Engineer: The target is an unannotated protein from a freshwater metagenome, possibly a single domain of it.

Target sequence: MIKNGIATYPVLGVSIDMKYEGDGALISKSDKAILPGGPAALAGLKGGDIITKFEGRTINSAEELIVAIRAKSVGDKAVLTYIRNGVTSTATVTLQAGK

Starting nanobody, numbered sequentially along the chain: EVQLLESGGGLVQPGGSLRLSCAASGRTFSLQDIGWFRQAPGKGREFVATINWSGRTTYYGDSVKGRFTISRDNSKNTAYLQMNSLRAEDTAVYYCAAGFLDFGGPSDPELYAYWGQGTQVTVSS

Here is the predicted structure of the unmutated complex.
């Protein structure tokens, strides 16, 4: 187990439903899909939200969202677009270090 | 779609060791967190260990901490569970699971989207 030199990586604090086949990235509907106190929680994202843009880039899949998050740095602000109950909204998150 | 196949189970004496492998198909392995869970007859699934997509963050269930080591080799699309100092209570079917957990280490099986079919580990004298 590496103790020193462990790199931090940016996280949004969500679990993504990998089996969702529609456009966008679906946050899992489990009540545990949103990390308490994490970027998504602080921005008001909820399980069942479908993320369709990240920093102006269209998100068509879970993989695209994961790659987009991992291209950022810890502490970066990012604007997301999401759909909830058919209504499109935006949120600004501040990415945190993964534990 | 991801398919996971566990291997390396078998019969071992108490105090012995086994190394389980979880071979993944599909091109997204290096994006996924990998967990190991186990289920003994008549019991629910118990969290064993998880390793994040980069391989740098690991978590262990209390009953296996210090005895089991999870690792991964993204070049081979494979995760491993090294099980040392095995005990009778480690007898179970062991499952690997994959998910996009983006906050490291959750022990909740409902957060994992893909599951293998399991490999039997039996610890018996």

Analyst: The structures and binding effects here are all model predictions, and experiments might show something different.

Engineer: The binder's D102, in CDR3, rests against target V11 and hydrogen-bonds to the backbone of L12 and G13. Does D102→W compromise recognition?

Analyst: Yes, predicted recognition is compromised, and the starting design remains the parent. The model cannot place this variant on the target with confidence, so there are no reliable contacts to compare. Tryptophan may be too bulky to sit so close to the target's backbone.

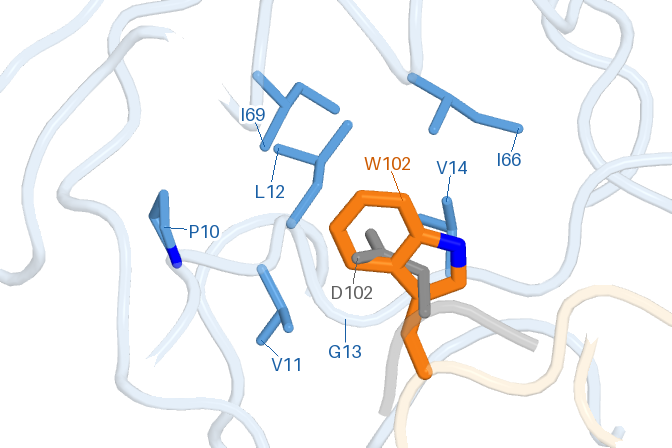
D102→W is shown near target V11, L12 and G13, with the old side chain gray, the new one orange and target residues blue. Only one of the repeated predictions is pictured each time, with dashes for its possible hydrogen bonds; only those that persist from model to model count as bonds in the text.

Engineer: In CDR1, Q32 lies against target M18. Indicate whether Q32→L raises, lowers or preserves binding.

Analyst: It roughly preserves predicted binding, and the parent stays. Leucine only grazes M18, so an apparently sensible hydrophobic pairing hardly forms. Binder F100 also loses its backbone hydrogen bond to target I16, though the contacts don't explain why that costs so little.

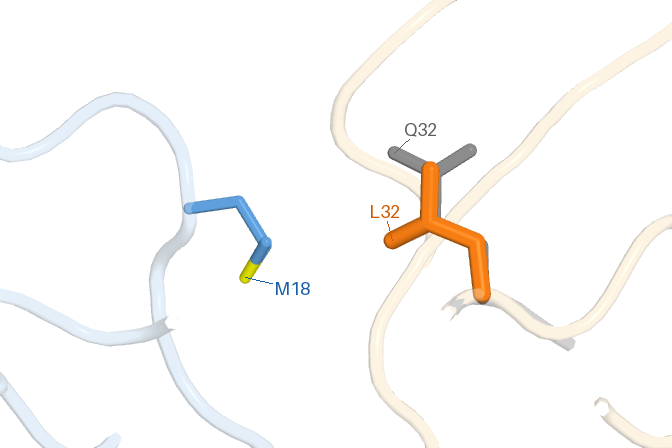
Q32→L is shown beside target M18.

Engineer: Back to D102 and its bonds to the target's L12 and G13 backbone. Briefly: D102→G and binding?

Analyst: Little predicted effect, so the edit isn't kept. Glycine just brushes target G13 and V14, while binder L101 gains a backbone hydrogen bond to target S15. That bond may compensate, and the aspartate itself appears dispensable.

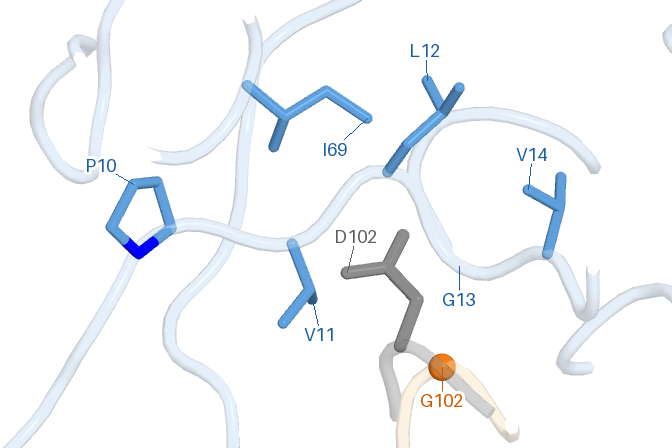
D102→G is shown with the target loop from P10 to V14.

Engineer: A113, in CDR3, touches target M18 and K19 and makes a backbone hydrogen bond to K19. Can you tell me whether A113→S improves affinity?

Analyst: Yes, predicted affinity improves, and this becomes the parent. Serine stays against M18 and hydrogen-bonds to its backbone. Binder L111 also gains contact with target S15 and A33, including a backbone hydrogen bond to S15. A small hydroxyl probably suits this spot because it reaches exposed backbone without crowding it.

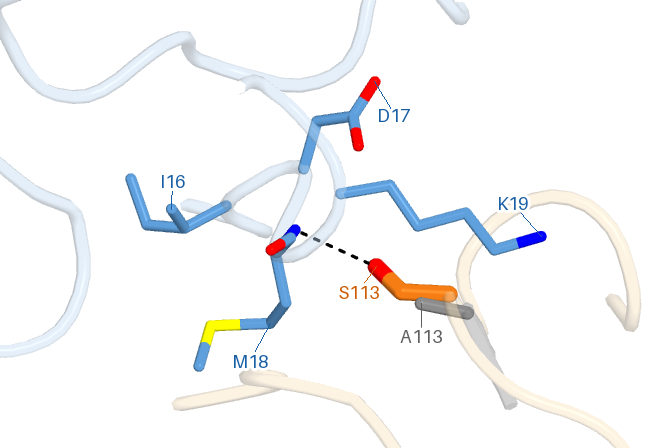
A113→S is shown with target I16, D17, M18 and K19.

Engineer: In this parent, D102 touches target V11 and bonds to the backbone of L12, G13 and V14. Does D102→N strengthen binding?

Analyst: No, predicted binding stays about the same, and we keep aspartate. Asparagine shifts to lie against target G13, V14 and L35, with hydrogen bonds to S15 and the backbone of K32 and A33. Binder F103 and L111 give up some contacts, so this looks like an even trade. Position 102 seems to need modest size more than charge.

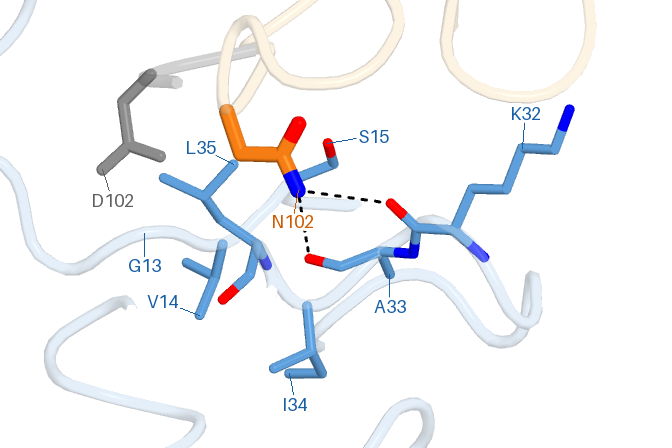
D102→N is shown with target G13, V14, S15, K32, A33 and L35.

Engineer: L111, in CDR3, nestles against target S15, K32 and A33, with a backbone hydrogen bond to S15. Does L111→Y compromise recognition?

Analyst: Yes, recognition is predicted to suffer, so leucine stays. Tyrosine bonds to the backbone of K32 but loses the A33 contact and the S15 bond. Binder F100 also loses its backbone bond to target I16. The larger ring probably fits less well and disturbs the rest of CDR3.

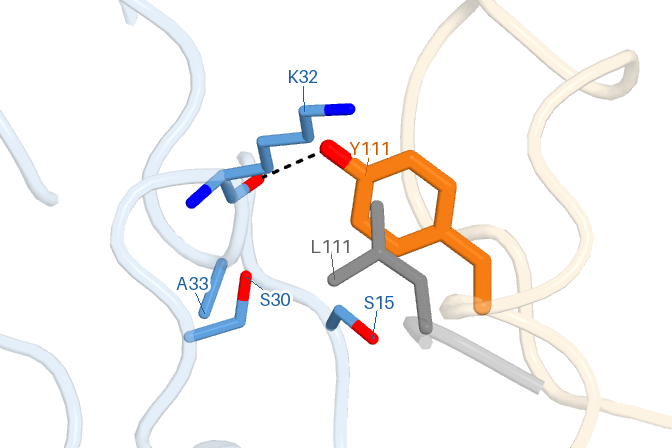
L111→Y is shown with target S15, S30, K32 and A33.

Engineer: L31, in CDR1, leans on target E63, and its backbone hydrogen-bonds to R70. Does L31→K raise, lower or preserve binding?

Analyst: It lowers predicted binding and is dropped. Lysine forms a salt bridge with E63, but the bond to R70 disappears. An exposed salt bridge often earns little because water competes for both charges, and leucine may simply sit better against this target helix.

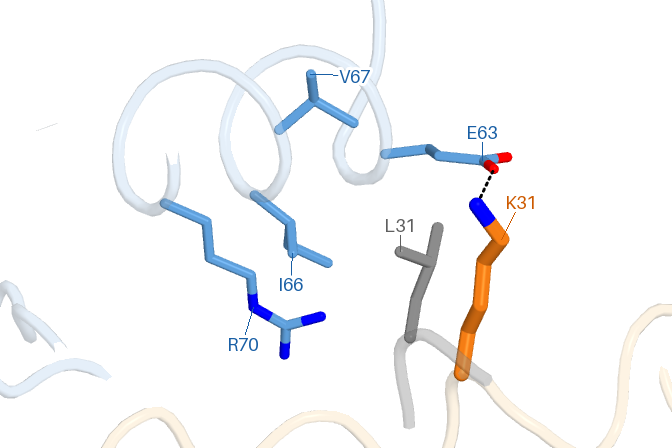
L31→K is shown with target E63, I66, V67 and R70.

Engineer: Return to L111, against target S15, K32 and A33. Briefly: L111→D and binding?

Analyst: It severely impairs predicted binding, leaving the parent unchanged. Aspartate hardly reaches S15, S30 or K32, and neighboring binder E110 loses its hold on target S30. Despite the nearby lysine, no salt bridge forms. The site seems to reward leucine's shape and nonpolar surface.

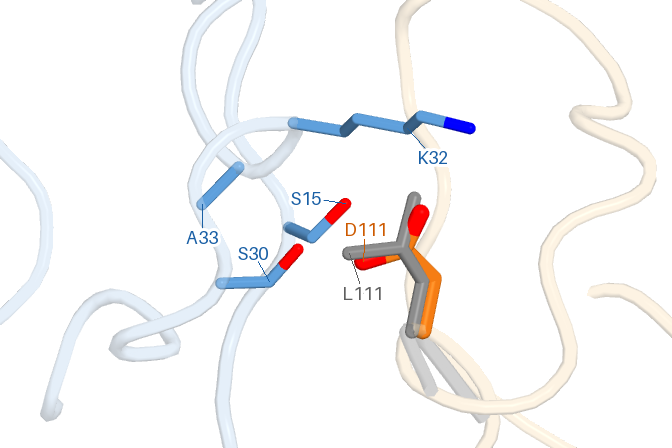
L111→D is shown with target S15, S30, K32 and A33.

Engineer: F103, in CDR3, covers target G13, V14, S15, A33 and L35. Would F103→D improve affinity?

Analyst: Yes, modelled affinity improves, making this the new parent. Aspartate moves over to target V11, G98 and K99. Binder L101 gains a backbone hydrogen bond to target S15 as L111 loses its own, and D102 picks up target L12. Removing the ring may let the loop settle differently, so its many contacts need not have meant a good fit.

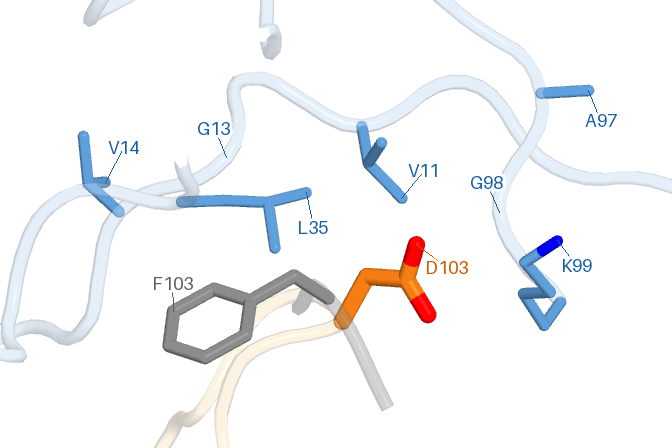
F103→D is shown with target V11, G13, V14, L35, G98 and K99.

Engineer: L31 now touches target E63 and I66 and bonds to R70, while L111 still sits on S15, K32 and A33. Does L31→F/L111→G strengthen binding?

Analyst: No, predicted binding gets much weaker, and neither edit is kept. No dependable bound arrangement emerges. Glycine removes a side chain that has already proved hard to replace, and phenylalanine might crowd the target helix, but their effects cannot be separated.

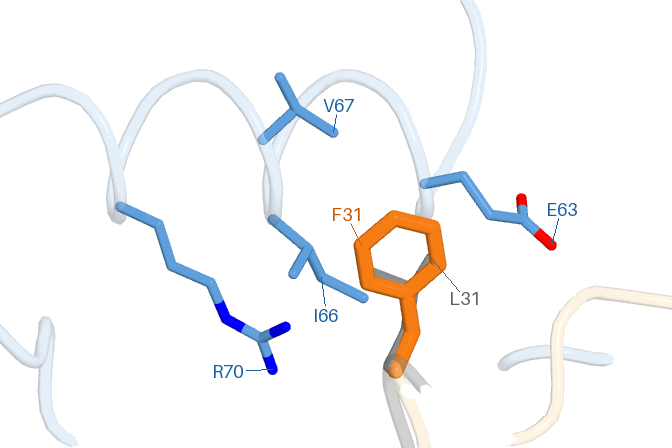
L31→F is shown with target E63, I66, V67 and R70.

Engineer: Y59, in CDR2, only skims target K99. Does Y59→F compromise recognition?

Analyst: No, predicted recognition is essentially unaffected, and the parent stands. Phenylalanine makes no consistent contact with the target. The tyrosine hydroxyl probably contributes little at this edge of the interface.

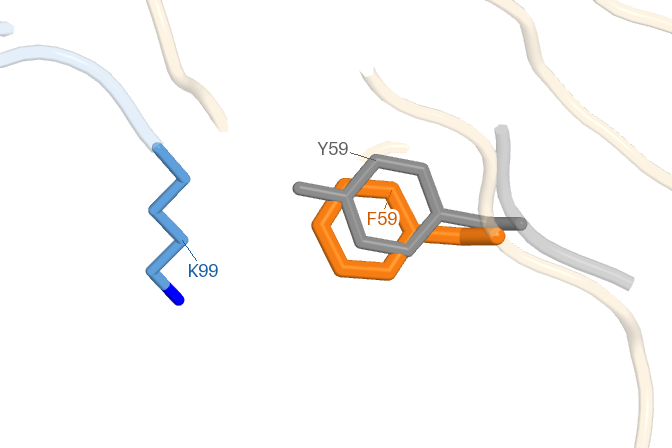
Y59→F is shown near target K99.

Engineer: In CDR3, L101 makes a backbone hydrogen bond to target S15, and L111 contacts S15, K32 and A33. Indicate whether L101→A/L111→H raises, lowers or preserves binding.

Analyst: It sharply lowers predicted binding, so both leucines stay. Alanine loses the S15 bond and scarcely meets target V14. Histidine hydrogen-bonds to S15 and the K32 backbone but loses A33, as tyrosine did. Polar bonds may be a poor substitute for leucine's fit at 111, although either edit could account for the drop.

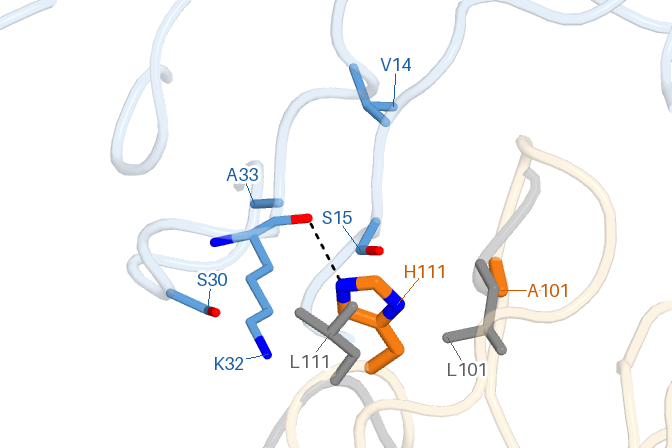
L101→A/L111→H is shown with target V14, S15, S30, K32 and A33.

Engineer: F100, in CDR3, presses on target I16, M18 and I66, and pairs backbone to backbone with I16. Briefly: F100→L and binding?

Analyst: It improves predicted binding and joins the parent. Leucine retains the backbone bond and fits against M18, A62 and I66. In CDR1, binder R27 gains a salt bridge with target E63 and a hydrogen bond to the M18 backbone. A smaller hydrophobic side chain probably suits this nonpolar patch and may give CDR1 room to engage.

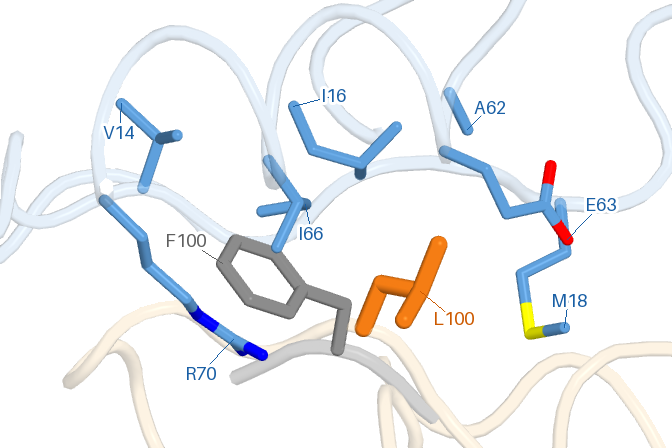
F100→L is shown with target I16, M18, A62, E63 and I66.

Engineer: T57, in CDR2, touches target K99 and hydrogen-bonds to its backbone. G104, in CDR3, makes only glancing contact with target V14 and S15. Does T57→D/G104→A improve affinity?

Analyst: Yes, computed affinity improves, and both edits carry forward. Aspartate hydrogen-bonds to target Y9, and alanine's methyl group settles against V14, S15 and L35. Binder Y59 and D103 now engage target K99, and L111 regains its S15 bond. The new polar bond and the filled space could both help, but neither edit is tested alone.

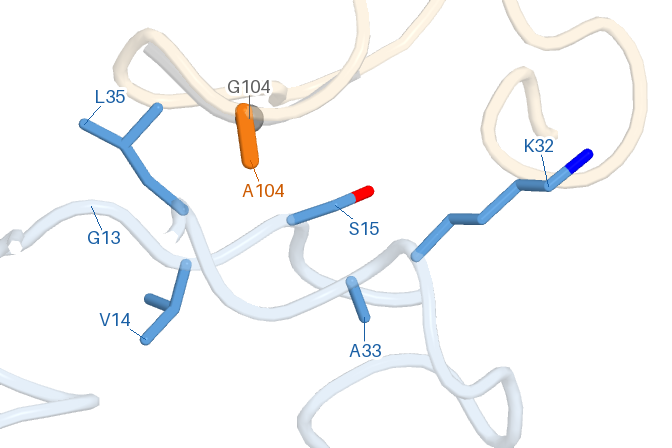
G104→A is shown with target V14, S15, L35 and their neighbors.

Engineer: G99, in CDR3, is only just in reach of target M18. L100 contacts M18, A62 and I66 and shares a backbone bond with I16. Does G99→Q/L100→P strengthen binding?

Analyst: No, predicted binding is far weaker, and the parent is retained. Glutamine bonds to target S15 and the I16 backbone, but position 100 loses A62 and its own I16 bond. Binder R27 also loses its salt bridge. Proline has no backbone amide hydrogen to donate, a plausible cause, though replacing the flexible glycine could also distort the loop.

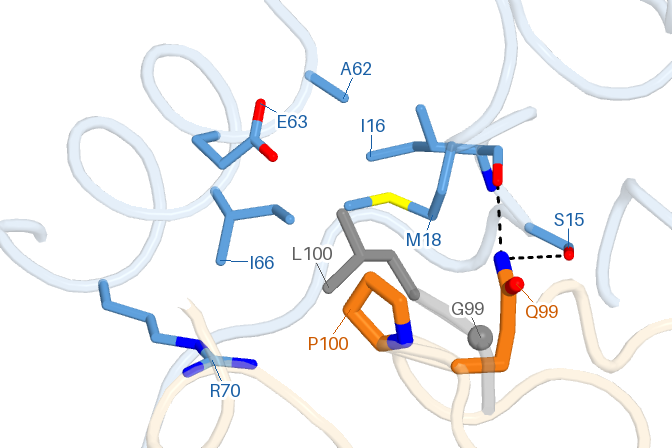
G99→Q/L100→P is shown with target S15, I16, M18, A62 and I66.

Engineer: D103 touches target V11 and L35 and hydrogen-bonds to the K99 backbone. Does D103→R compromise recognition?

Analyst: No, predicted recognition is about unchanged, so aspartate stays. Arginine lies along target G13, V14 and L35 and bonds to the K32 backbone, while binder D102 gains contacts with V14 and I69. Since opposite charges fare alike, the earlier gain at 103 probably owes more to replacing phenylalanine than to adding a negative charge.

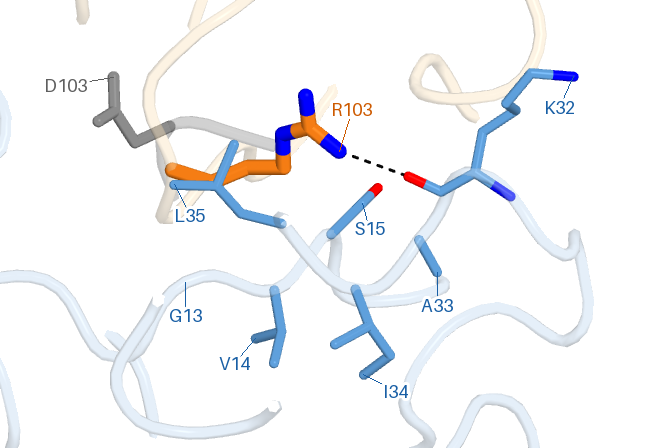
D103→R is shown with target G13, V14, K32 and L35.

Engineer: Which design is best overall?

Analyst: The one carrying T57→D/F100→L/F103→D/G104→A/A113→S. It is predicted to bind far better than the starting nanobody, with a confidently modelled interface.

Its sequence is: EVQLLESGGGLVQPGGSLRLSCAASGRTFSLQDIGWFRQAPGKGREFVATINWSGRDTYYGDSVKGRFTISRDNSKNTAYLQMNSLRAEDTAVYYCAAGLLDDAGPSDPELYSYWGQGTQVTVSS

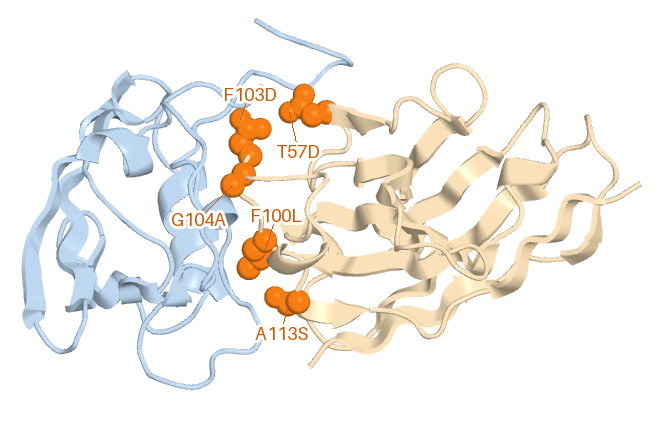
The final complex is shown with the target pale blue, the binder pale orange and side chains that differ from the start as orange spheres.

Engineer: What does this target want from a binder?

Analyst: The predictions favor a CDR3 that follows the target's V11 to K19 loop through backbone hydrogen bonds, anchored by two leucines. Binder L100 sits on target M18, A62 and I66 while bonding to I16, and L111 sits on S15, K32 and A33. They also favor serine at 113 and a small residue at 102, with either aspartate or arginine tolerated at 103. Alanine at 104 and aspartate at 57 are supported only as a pair.

Around that core, the modelled binder holds target E63, V67 and R70 through R27 and L31, target Y9 through N52, W53 and D57, and target K32 through D108 and E110.

The predictions argue against tryptophan at 102, phenylalanine at 103, replacing L111, and combining glutamine at 99 with proline at 100. They also discourage trading a leucine for a charge just because an opposite charge is nearby, as at 31 and 111. On this surface, they favor side chains that fit closely and leave the backbone bonds within reach.